# Covering the K36 and F84 surface of a COG4315 family lipoprotein with a minibinder

The surface covered here combines charge and grease. On the target, a short helix offers K36, C37, T39 and A40, and nearby loops add F82, F84, K86, D96 and K97. Three lysines and an aspartate therefore surround a hydrophobic patch centred on F84 and A40. The target is a COG4315 family predicted lipoprotein from Actinomycetes, and the sequence shown may be one domain of it.

Target sequence: MATSKLGKVIVDAKGMTVYYFTPDTAGSGKSACSGKCLTAWPAVVPSATVPTATGVSAKLGAITRDDGTKQATVDGRPVYTFAFDKAPGDVTGQGDKGVWWVISPDGAQIGG

The binder is an 85-residue, three-helix minibinder. Helices 2 and 3 face the target, while helix 1 lies behind them.

Starting binder sequence: SIRRLVRAIRRKVRELRRLLRRMHLSPEDAEEFRRILDMAEDEADEIIRARKSMSPEELARARKDLEVVEDMLEHAERRIRELQQ

A model of the two together, with the target as the first chain:
């Protein structure tokens, strides 16, 4: 978890901002982002140690994607980074196309 | 249509390549933008070539991919124009 211009947000192990994709259904075990979507919004890999720093109350988990790879989840929703975020603290994917939103430490979507 | 999306993407790629040639970018930024523009052009070329042999499901996926490519180009253009200033 890290502090951003949008308040405290969940980040990956490298400190890069993590996003929900609203077409994903929580708990479905599936991701609606595939193909070029993943080029722009890479899936967060759960095999990296999740830095579940103090203050993150959301339930962390993982799904297996159709191609067999693993993707991290927050409260059962698959999570991603954004290819155009350049450094920790960037939140340039916030609100993109109305379907990409950063995540508070309690798992709530910020915005939308 | 797919043809319209591809034409728009190709036009934007050419526009941004011309703009980048006039700029003094760091080697890292120049390479990043080049990769994005090359990827966008390659994707558009692949889809336009294959479209007539695609199933309805494949066509729908291809359209979504092109829309993502357009979104990536919009973000790239914004960053390029910020660096001009």
């Amino acid at each position: 978890m890290a502090t951003s211009k949008l308040g405290k947000v969940i980040v990956d192990a490298k400190g890069m901002t993590v996003y929900y994709f609203t077409p994903d259904t929580a708990g479905s075990g599936k991701s609606a982002c595939s193909g070029k979507c993943l080029t722009a919004w890479p899936a967060v890999v759960p095999s990296a140690t999740v830095p579940t720093a103090t203050g993150v109350s959301a339930k962390l988990g993982a799904i297996t994607r159709d191609d067999g790879t693993k993707q991290a989840t927050v409260d059962g929703r698959p999570v991603y980074t954004f290819a155009f975020d350049k450094a920790p603290g960037d939140v340039t994917g916030q609100g993109d196309k109305g379907v990409w939103w950063v995540i508070s430490p309690d798992g709530a979507q910020i915005g939308g | 249509s797919i043809r319209r999306l591809v034409r728009a993407i190709r036009r934007k790629v050419r526009e941004l390549r011309r703009l980048l040639r006039r700029m003094h970018l760091s080697p890292e930024d120049a390479e990043e933008f080049r990769r994005i523009l090359d990827m966008a052009e390659d994707e558009a070329d692949e889809i336009i070539r294959a479209r007539k042999s695609m199933s309805p499901e494949e066509l729908a996926r291809a359209r979504k991919d092109l829309e993502v490519v357009e979104d990536m180009l919009e973000h790239a253009e914004r960053r390029i124009r910020e660096l001009q200033q």

All structures and binding effects described below were computed, not measured in a lab.

In the starting binder, E32 and E43 on helix 2 formed salt bridges with the target's K86 and K36, and I36 sat against F84. On helix 3, D65 and V68 met K36, D71 lay beside K97, and M72, H75 and A76 covered the F84 area. R79 lay along K86.

## The loop before helix 2

The first variant carried S26E. S26 sits in a loop of the binder and had no lasting contact with the target. Predicted binding was weaker, so the parent sequence stayed as it was. The new glutamate could not be placed with any confidence, and since the serine had touched nothing, the contacts do not explain the loss.

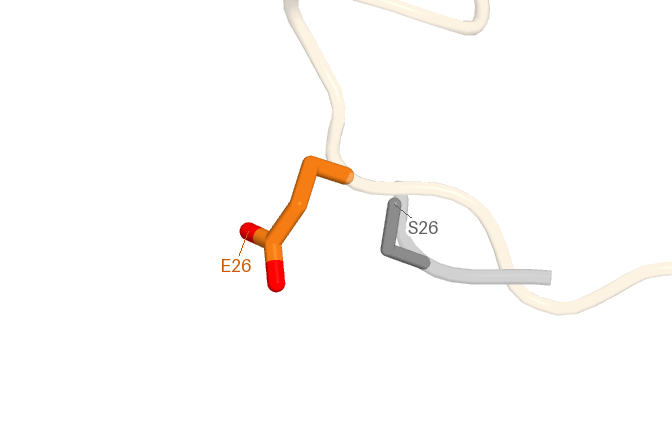
S26E in close-up, with the old side chain in gray and the new one in orange; no target residue (blue) is close enough to be drawn. The close-ups each come from a single predicted structure, whose polar contacts are dashed; a bond that most other predictions lack is treated as absent in the text.

## Helix 3 across A40, F84, D96 and K97

The next variant paired D71N with M72A. D71 lay against the target's K97, though uncomfortably near the like-charged D96, and M72 filled the space over A40 and F84. The pair was strongly disfavored by the calculation and was dropped. No trustworthy placement came back for either residue. A plausible reason is that asparagine gave up the charge facing K97 while alanine left too little bulk over F84.

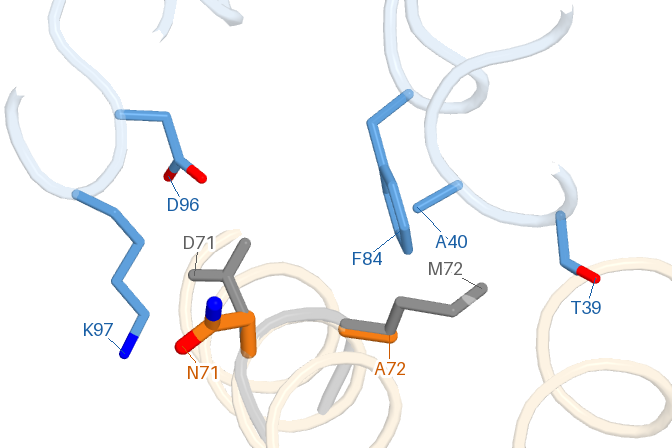
D71N and M72A laid onto the earlier design's pose, near target residues T39, A40, F84, D96 and K97.

D71 changed again in a variant combining E43D with D71R. On helix 2, E43 both touched the target's K36 and formed a salt bridge with it. This double substitution was predicted to be very harmful, and the parent sequence was kept. The new contacts could not be read reliably. The likelier problem is charge, since an arginine at 71 would face K97 with the same sign, but the shorter aspartate at 43 may also have contributed.

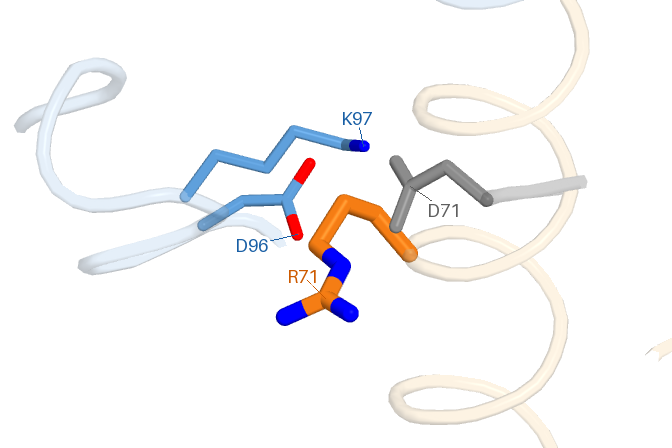
D71R in close-up, beside target residues D96 and K97.

M72W and H75L came together next. M72 covered A40 and F84, while H75 touched F82 and F84 and hydrogen-bonded to the target's D96. Predicted binding was far weaker, and neither substitution was carried forward. The model settled on no dependable arrangement. Leucine cannot hydrogen-bond to D96 through its side chain, and tryptophan is much bulkier than methionine; either could plausibly have hurt.

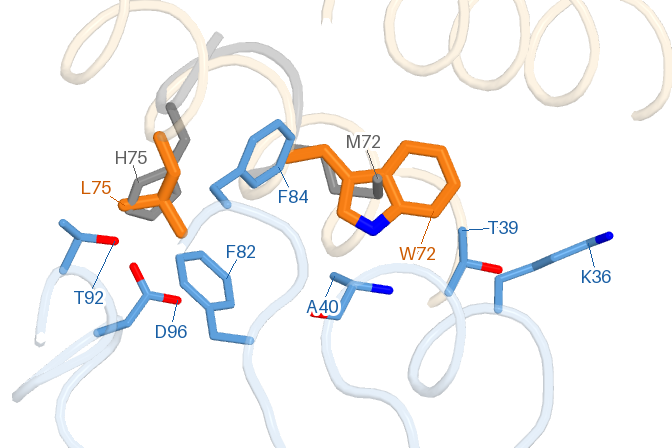
M72W and H75L in close-up, around target residues K36, T39, A40, F82, F84, T92 and D96.

R79Y was tried alone. R79 rested along the target's K86 despite their matching positive charges. The calculation expected this substitution to hurt badly, and R79 was retained. The tyrosine had no reliable placement. Removing a like charge might have been expected to help, so the listed contacts leave this result unexplained.

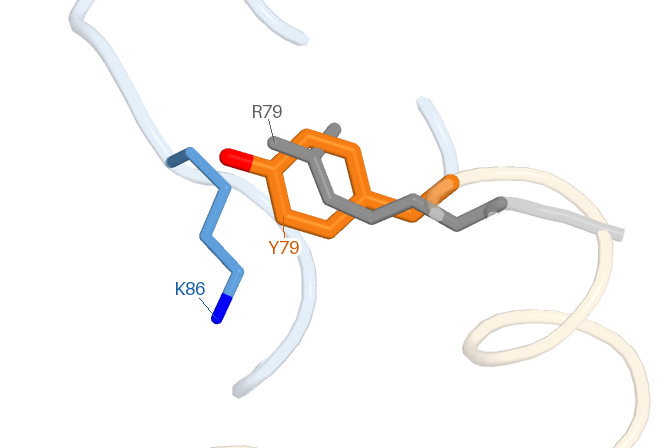
R79Y in close-up, beside target residue K86.

## The flanks of K36, K86 and K97

Two tryptophans arrived in one variant, M39W on helix 2 and E74W on helix 3. M39 only grazed the target's K36, and E74 only grazed K97. Together they were predicted to diminish binding, a plain loss though not among the largest, and the parent sequence was unchanged. Neither tryptophan could be placed with confidence, and such light starting contacts do not show which one was at fault.

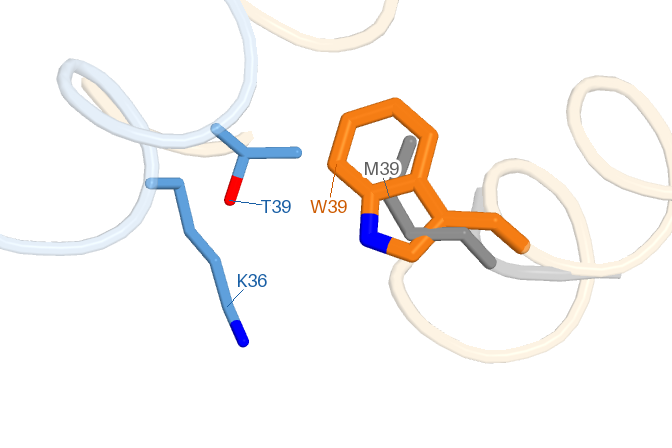
M39W in close-up, near target residues K36 and T39.

E32K and H75N followed as a pair. E32 formed a salt bridge with the target's K86, and H75 still touched F82 and F84 and hydrogen-bonded to D96. The calculation disfavored this variant heavily, and it was not kept. No firm contacts could be assigned. Lysine at 32 would set like charges against each other at K86, which is a probable part of the trouble, and asparagine lacks the histidine's aromatic ring.

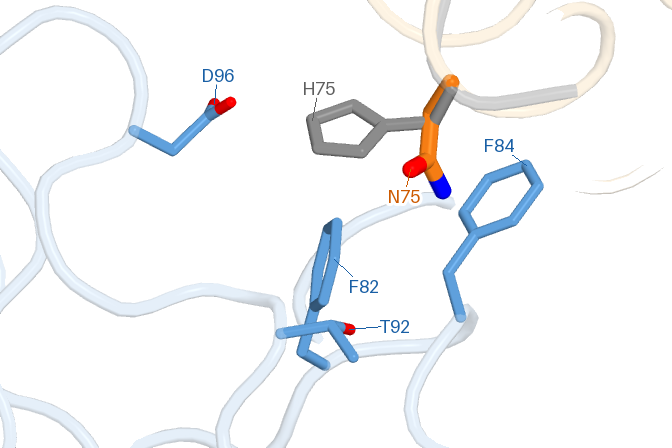
H75N laid onto the earlier design's pose, near target residues F82, F84, T92 and D96.

R61L and D65P then altered the start of helix 3. R61 had no lasting contact with the target, whereas the D65 side chain hydrogen-bonded to the backbone of K36 and lay against that residue. Predicted binding fell sharply, and the parent sequence stood. The interface could not be modelled with confidence. Proline tends to disrupt helices and cannot replace the aspartate's hydrogen bond, which makes D65P the likelier culprit, though the pair was never separated.

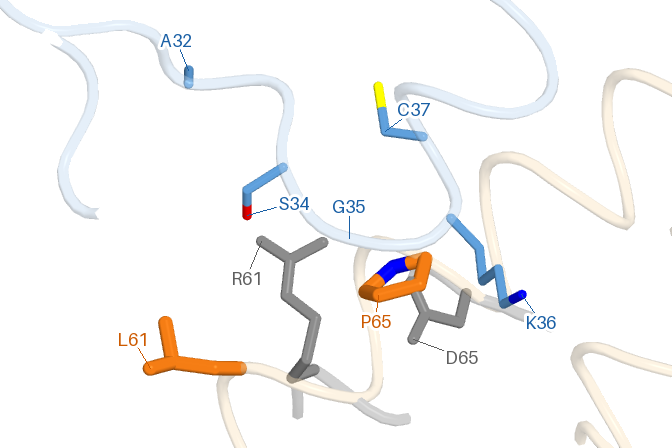
R61L and D65P in close-up, near target residues A32, S34, G35, K36 and C37.

E32W was joined with K64M in the next variant. E32 held its salt bridge with the target's K86, while K64 on helix 3 had no lasting contact. The pair was predicted to boost binding, and both substitutions entered the parent sequence. W32 now lay against F84 as well as K86, and M64 still touched nothing. A broad aromatic side chain may suit a site where a phenylalanine neighbors a lysine, but K64M was not tested separately and may share the credit.

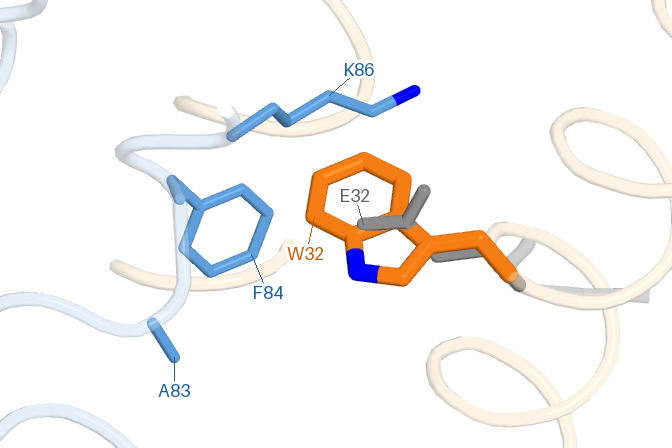
E32W in close-up, beside target residues A83, F84 and K86.

With that new parent sequence, D71 and E74 both formed salt bridges with the target's K97, and the next variant replaced them as D71M and E74Q. The outcome was a severe predicted loss, so both acids remained. The new side chains had no confident positions. Together the substitutions removed both negative partners of K97, which probably mattered.

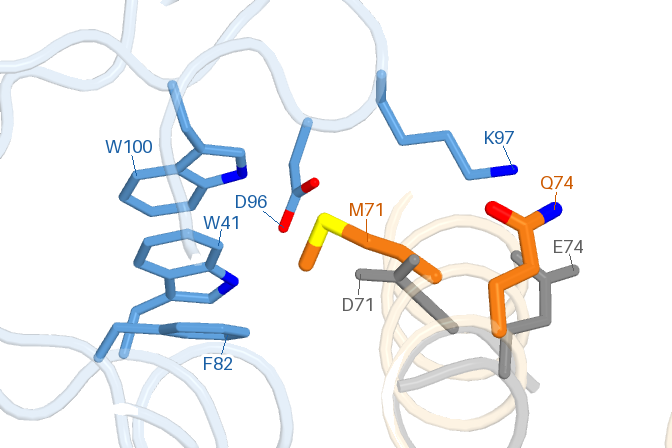
D71M and E74Q in close-up, near target residues W41, F82, D96, K97 and W100.

## Helix 3 along K36 and C37

V68F was tested by itself. V68 sat against the target's K36 and C37. On this parent sequence the substitution was predicted to be strongly harmful, and valine stayed. The phenylalanine's contacts could not be established, and those of the valine offer no clear reason for so large a drop.

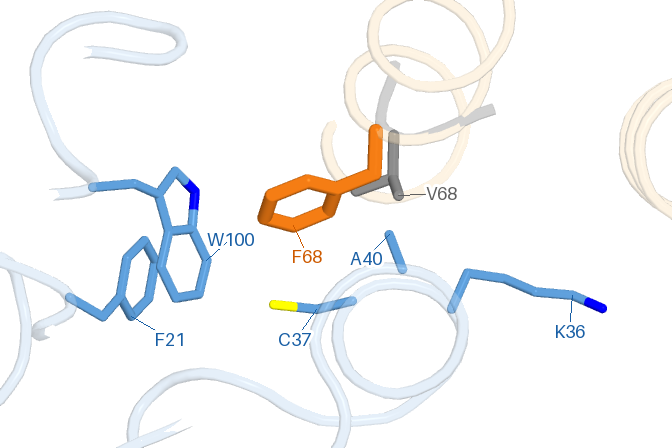
V68F in close-up, near target residues F21, K36, C37, A40 and W100.

Two tyrosines came next, V69Y and M72Y. V69 brushed K36 only lightly, while M72 covered A40 and F84. Predicted binding was again much weaker, and the parent sequence held. Neither tyrosine settled into a believable position. The extra size and polarity of tyrosine may have fitted poorly where methionine had covered A40 and F84, but V69Y could also have contributed.

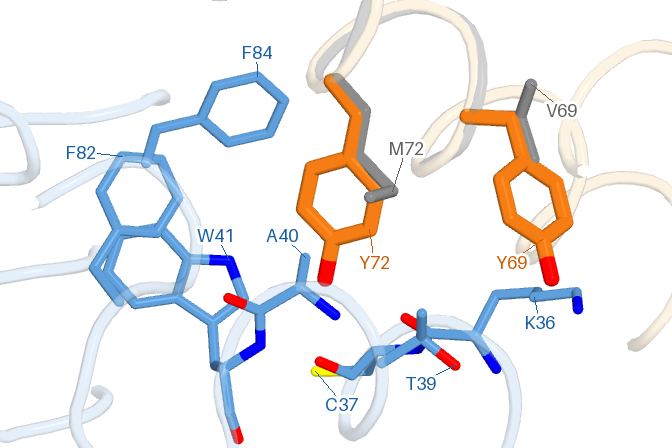
V69Y and M72Y laid onto the earlier design's pose, near target residues K36, C37, T39, A40, W41, F82 and F84.

W32E, which restored the starting residue, was combined with D65L. W32 lay against the target's F84 and K86, and D65 held its hydrogen bond to the backbone of K36. This variant was expected to bind far less well, so W32 and D65 remained. Its contacts were not predicted reliably. Leucine cannot supply the lost hydrogen bond, and the tryptophan's contact with F84 was given up too; the result does not divide the blame.

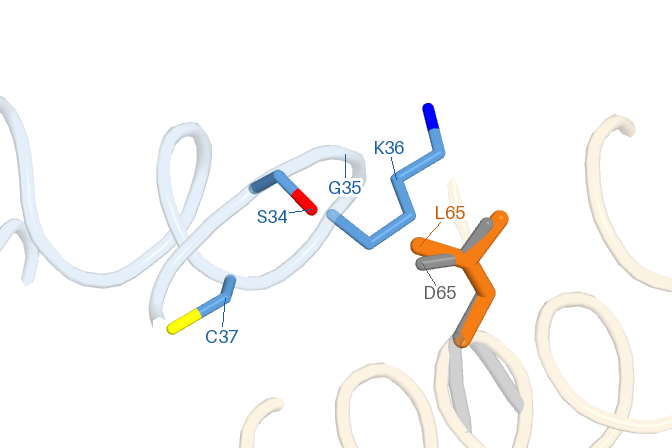
D65L laid onto the earlier design's pose, near target residues S34, G35, K36 and C37.

V68F then returned, this time with E74Y. V68 still touched K36 and C37, and E74 formed a salt bridge with K97. The calculation favored this pair by a large margin, and both substitutions joined the parent sequence. F68 kept K36 and C37 and added the target's W41, while V69 gained contact with K36. Y74 had no lasting contact. The larger aromatic ring plausibly helped reach W41, yet V68F alone had fared badly on the same parent sequence, so the gain belongs to the combination, and the contacts do not reveal what Y74 contributed.

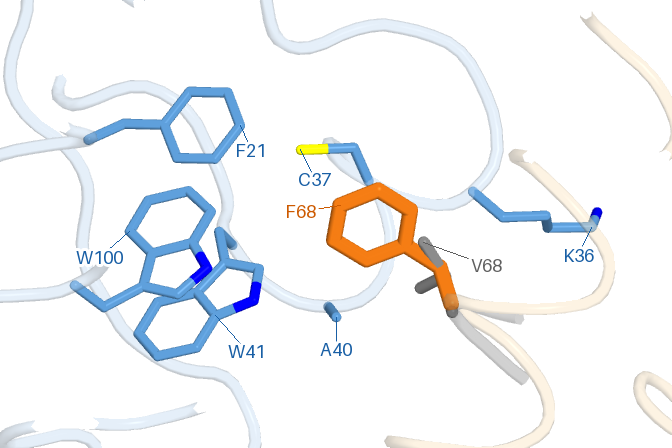
V68F in close-up, near target residues F21, K36, C37, A40, W41 and W100.

## Helix 1, behind the interface

V6I changed a helix 1 residue with no lasting contact with the target. Predicted binding was stronger, and I6 was carried forward. The isoleucine touched nothing on the target either, and R79 lost its contact with K86. The interface therefore does not explain the gain; a subtle effect on packing within the binder is possible but unproven.

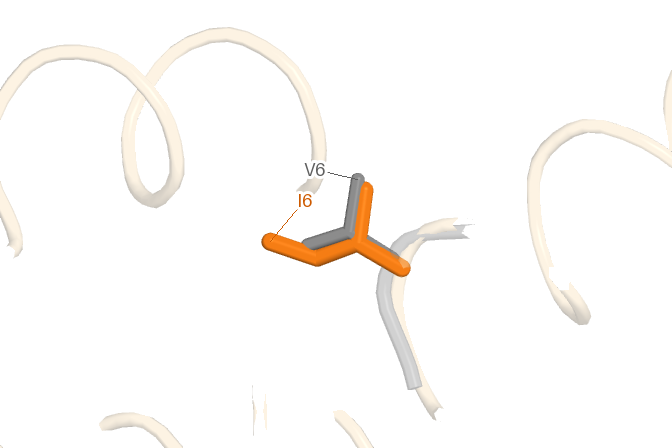
V6I in close-up; no target residue is close enough to be drawn.

## F84 and K36 from both helices

I36Y on helix 2 was paired with A76P on helix 3. Both original residues sat against the target's F84. The pair was predicted to be severely harmful, and the parent sequence was retained. No reliable contacts emerged for the replacements. Proline within a helix is a likely source of disruption, though I36Y cannot be cleared.

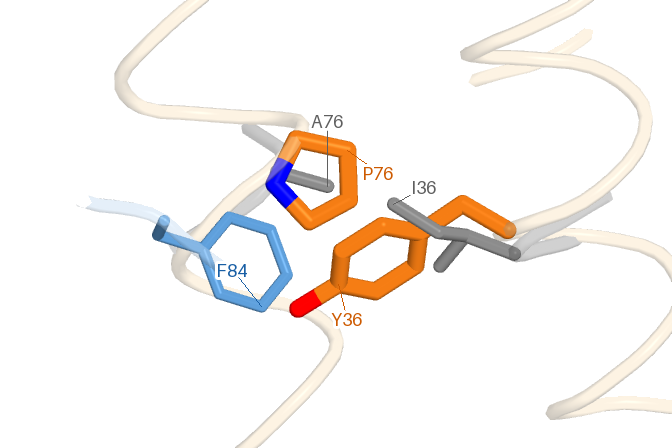
I36Y and A76P laid onto the earlier design's pose, beside target residue F84.

E43V and F68S were made together. E43 paired its charge with the target's K36, while F68 spanned K36, C37 and W41. Predicted binding dropped heavily, and neither was kept. Here the contacts could be read: V43 still touched K36 but had no salt bridge, and S68 kept only K36. Losing both the charge and the aromatic surface fits the result.

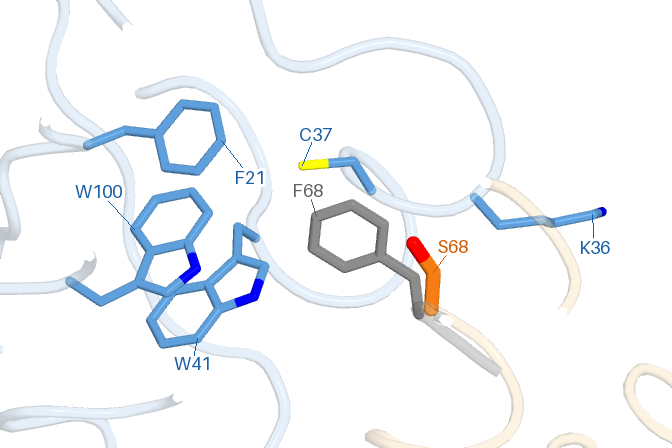
F68S in close-up, near target residues F21, K36, C37, W41 and W100.

The last variant joined F68L with M72R. F68 still covered K36, C37 and W41, and M72 now lay over T39, A40 and F84. It was strongly disfavored by the calculation, leaving the parent sequence intact. The replacements had no dependable placement. Arginine would bring positive charge to a largely greasy contact, and leucine lacks the aromatic ring; both may have counted.

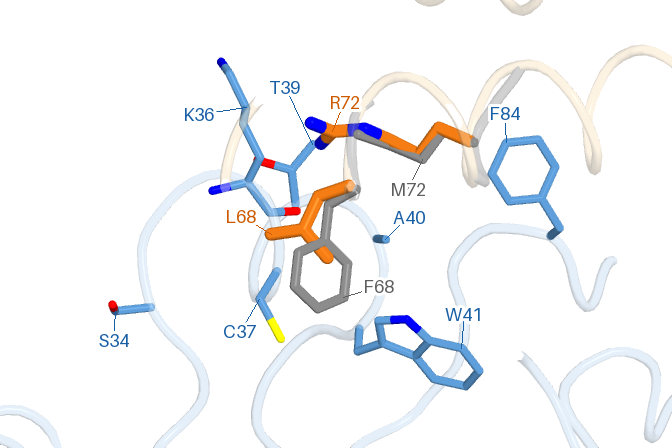
F68L and M72R laid onto the earlier design's pose, near target residues S34, K36, C37, T39, A40, W41 and F84.

## The best sequence

The best design overall was the V6I variant, which also carried E32W, K64M, V68F and E74Y. Its predicted binding was far stronger than that of the starting binder, with a confidently modelled interface.

Final binder sequence: SIRRLIRAIRRKVRELRRLLRRMHLSPEDAEWFRRILDMAEDEADEIIRARKSMSPEELARARMDLEFVEDMLYHAERRIRELQQ

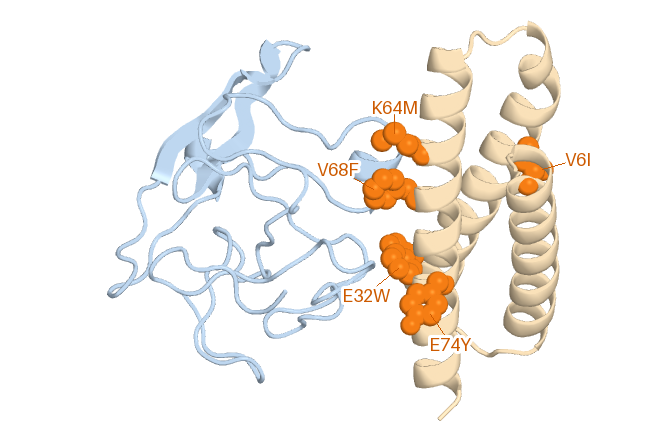
The whole final complex, with the target in pale blue, the binder in pale orange and the side chains that differ from the start as orange spheres.

## What this target wants from a binder

The predictions favor a hydrophobic centre framed by well-placed acids. Around F84 and A40, they favor keeping I36, M72 and A76. Alanine, tryptophan, tyrosine and arginine at 72 all appeared in much weaker variants, always with a partner substitution, so a medium-sized, flexible, uncharged side chain is the safest reading. Histidine at 75, which touches F82 and F84 and hydrogen-bonds to D96, also looks worth keeping.

Near K36, an acid at 43 and the D65 side chain's hydrogen bond to the target backbone seem valuable. Near K97, D71 is the acid to preserve, because its neutral and positive replacements all came in losing pairs. E74 is less clear: tyrosine there succeeded alongside V68F, while glutamine and tryptophan appeared in losing pairs.

Aromatic residues are favored at 32, against F84 and K86, and at 68, against K36, C37 and W41. Both carry a caution, since W32 arrived with K64M and F68 succeeded only with E74Y. Proline in helix 3 and positive charge facing the target's lysines are best avoided, although R79 is an exception that the calculation preferred to tyrosine. Finally, V6I shows that a predicted gain can come from outside the interface, where contacts alone offer little guidance.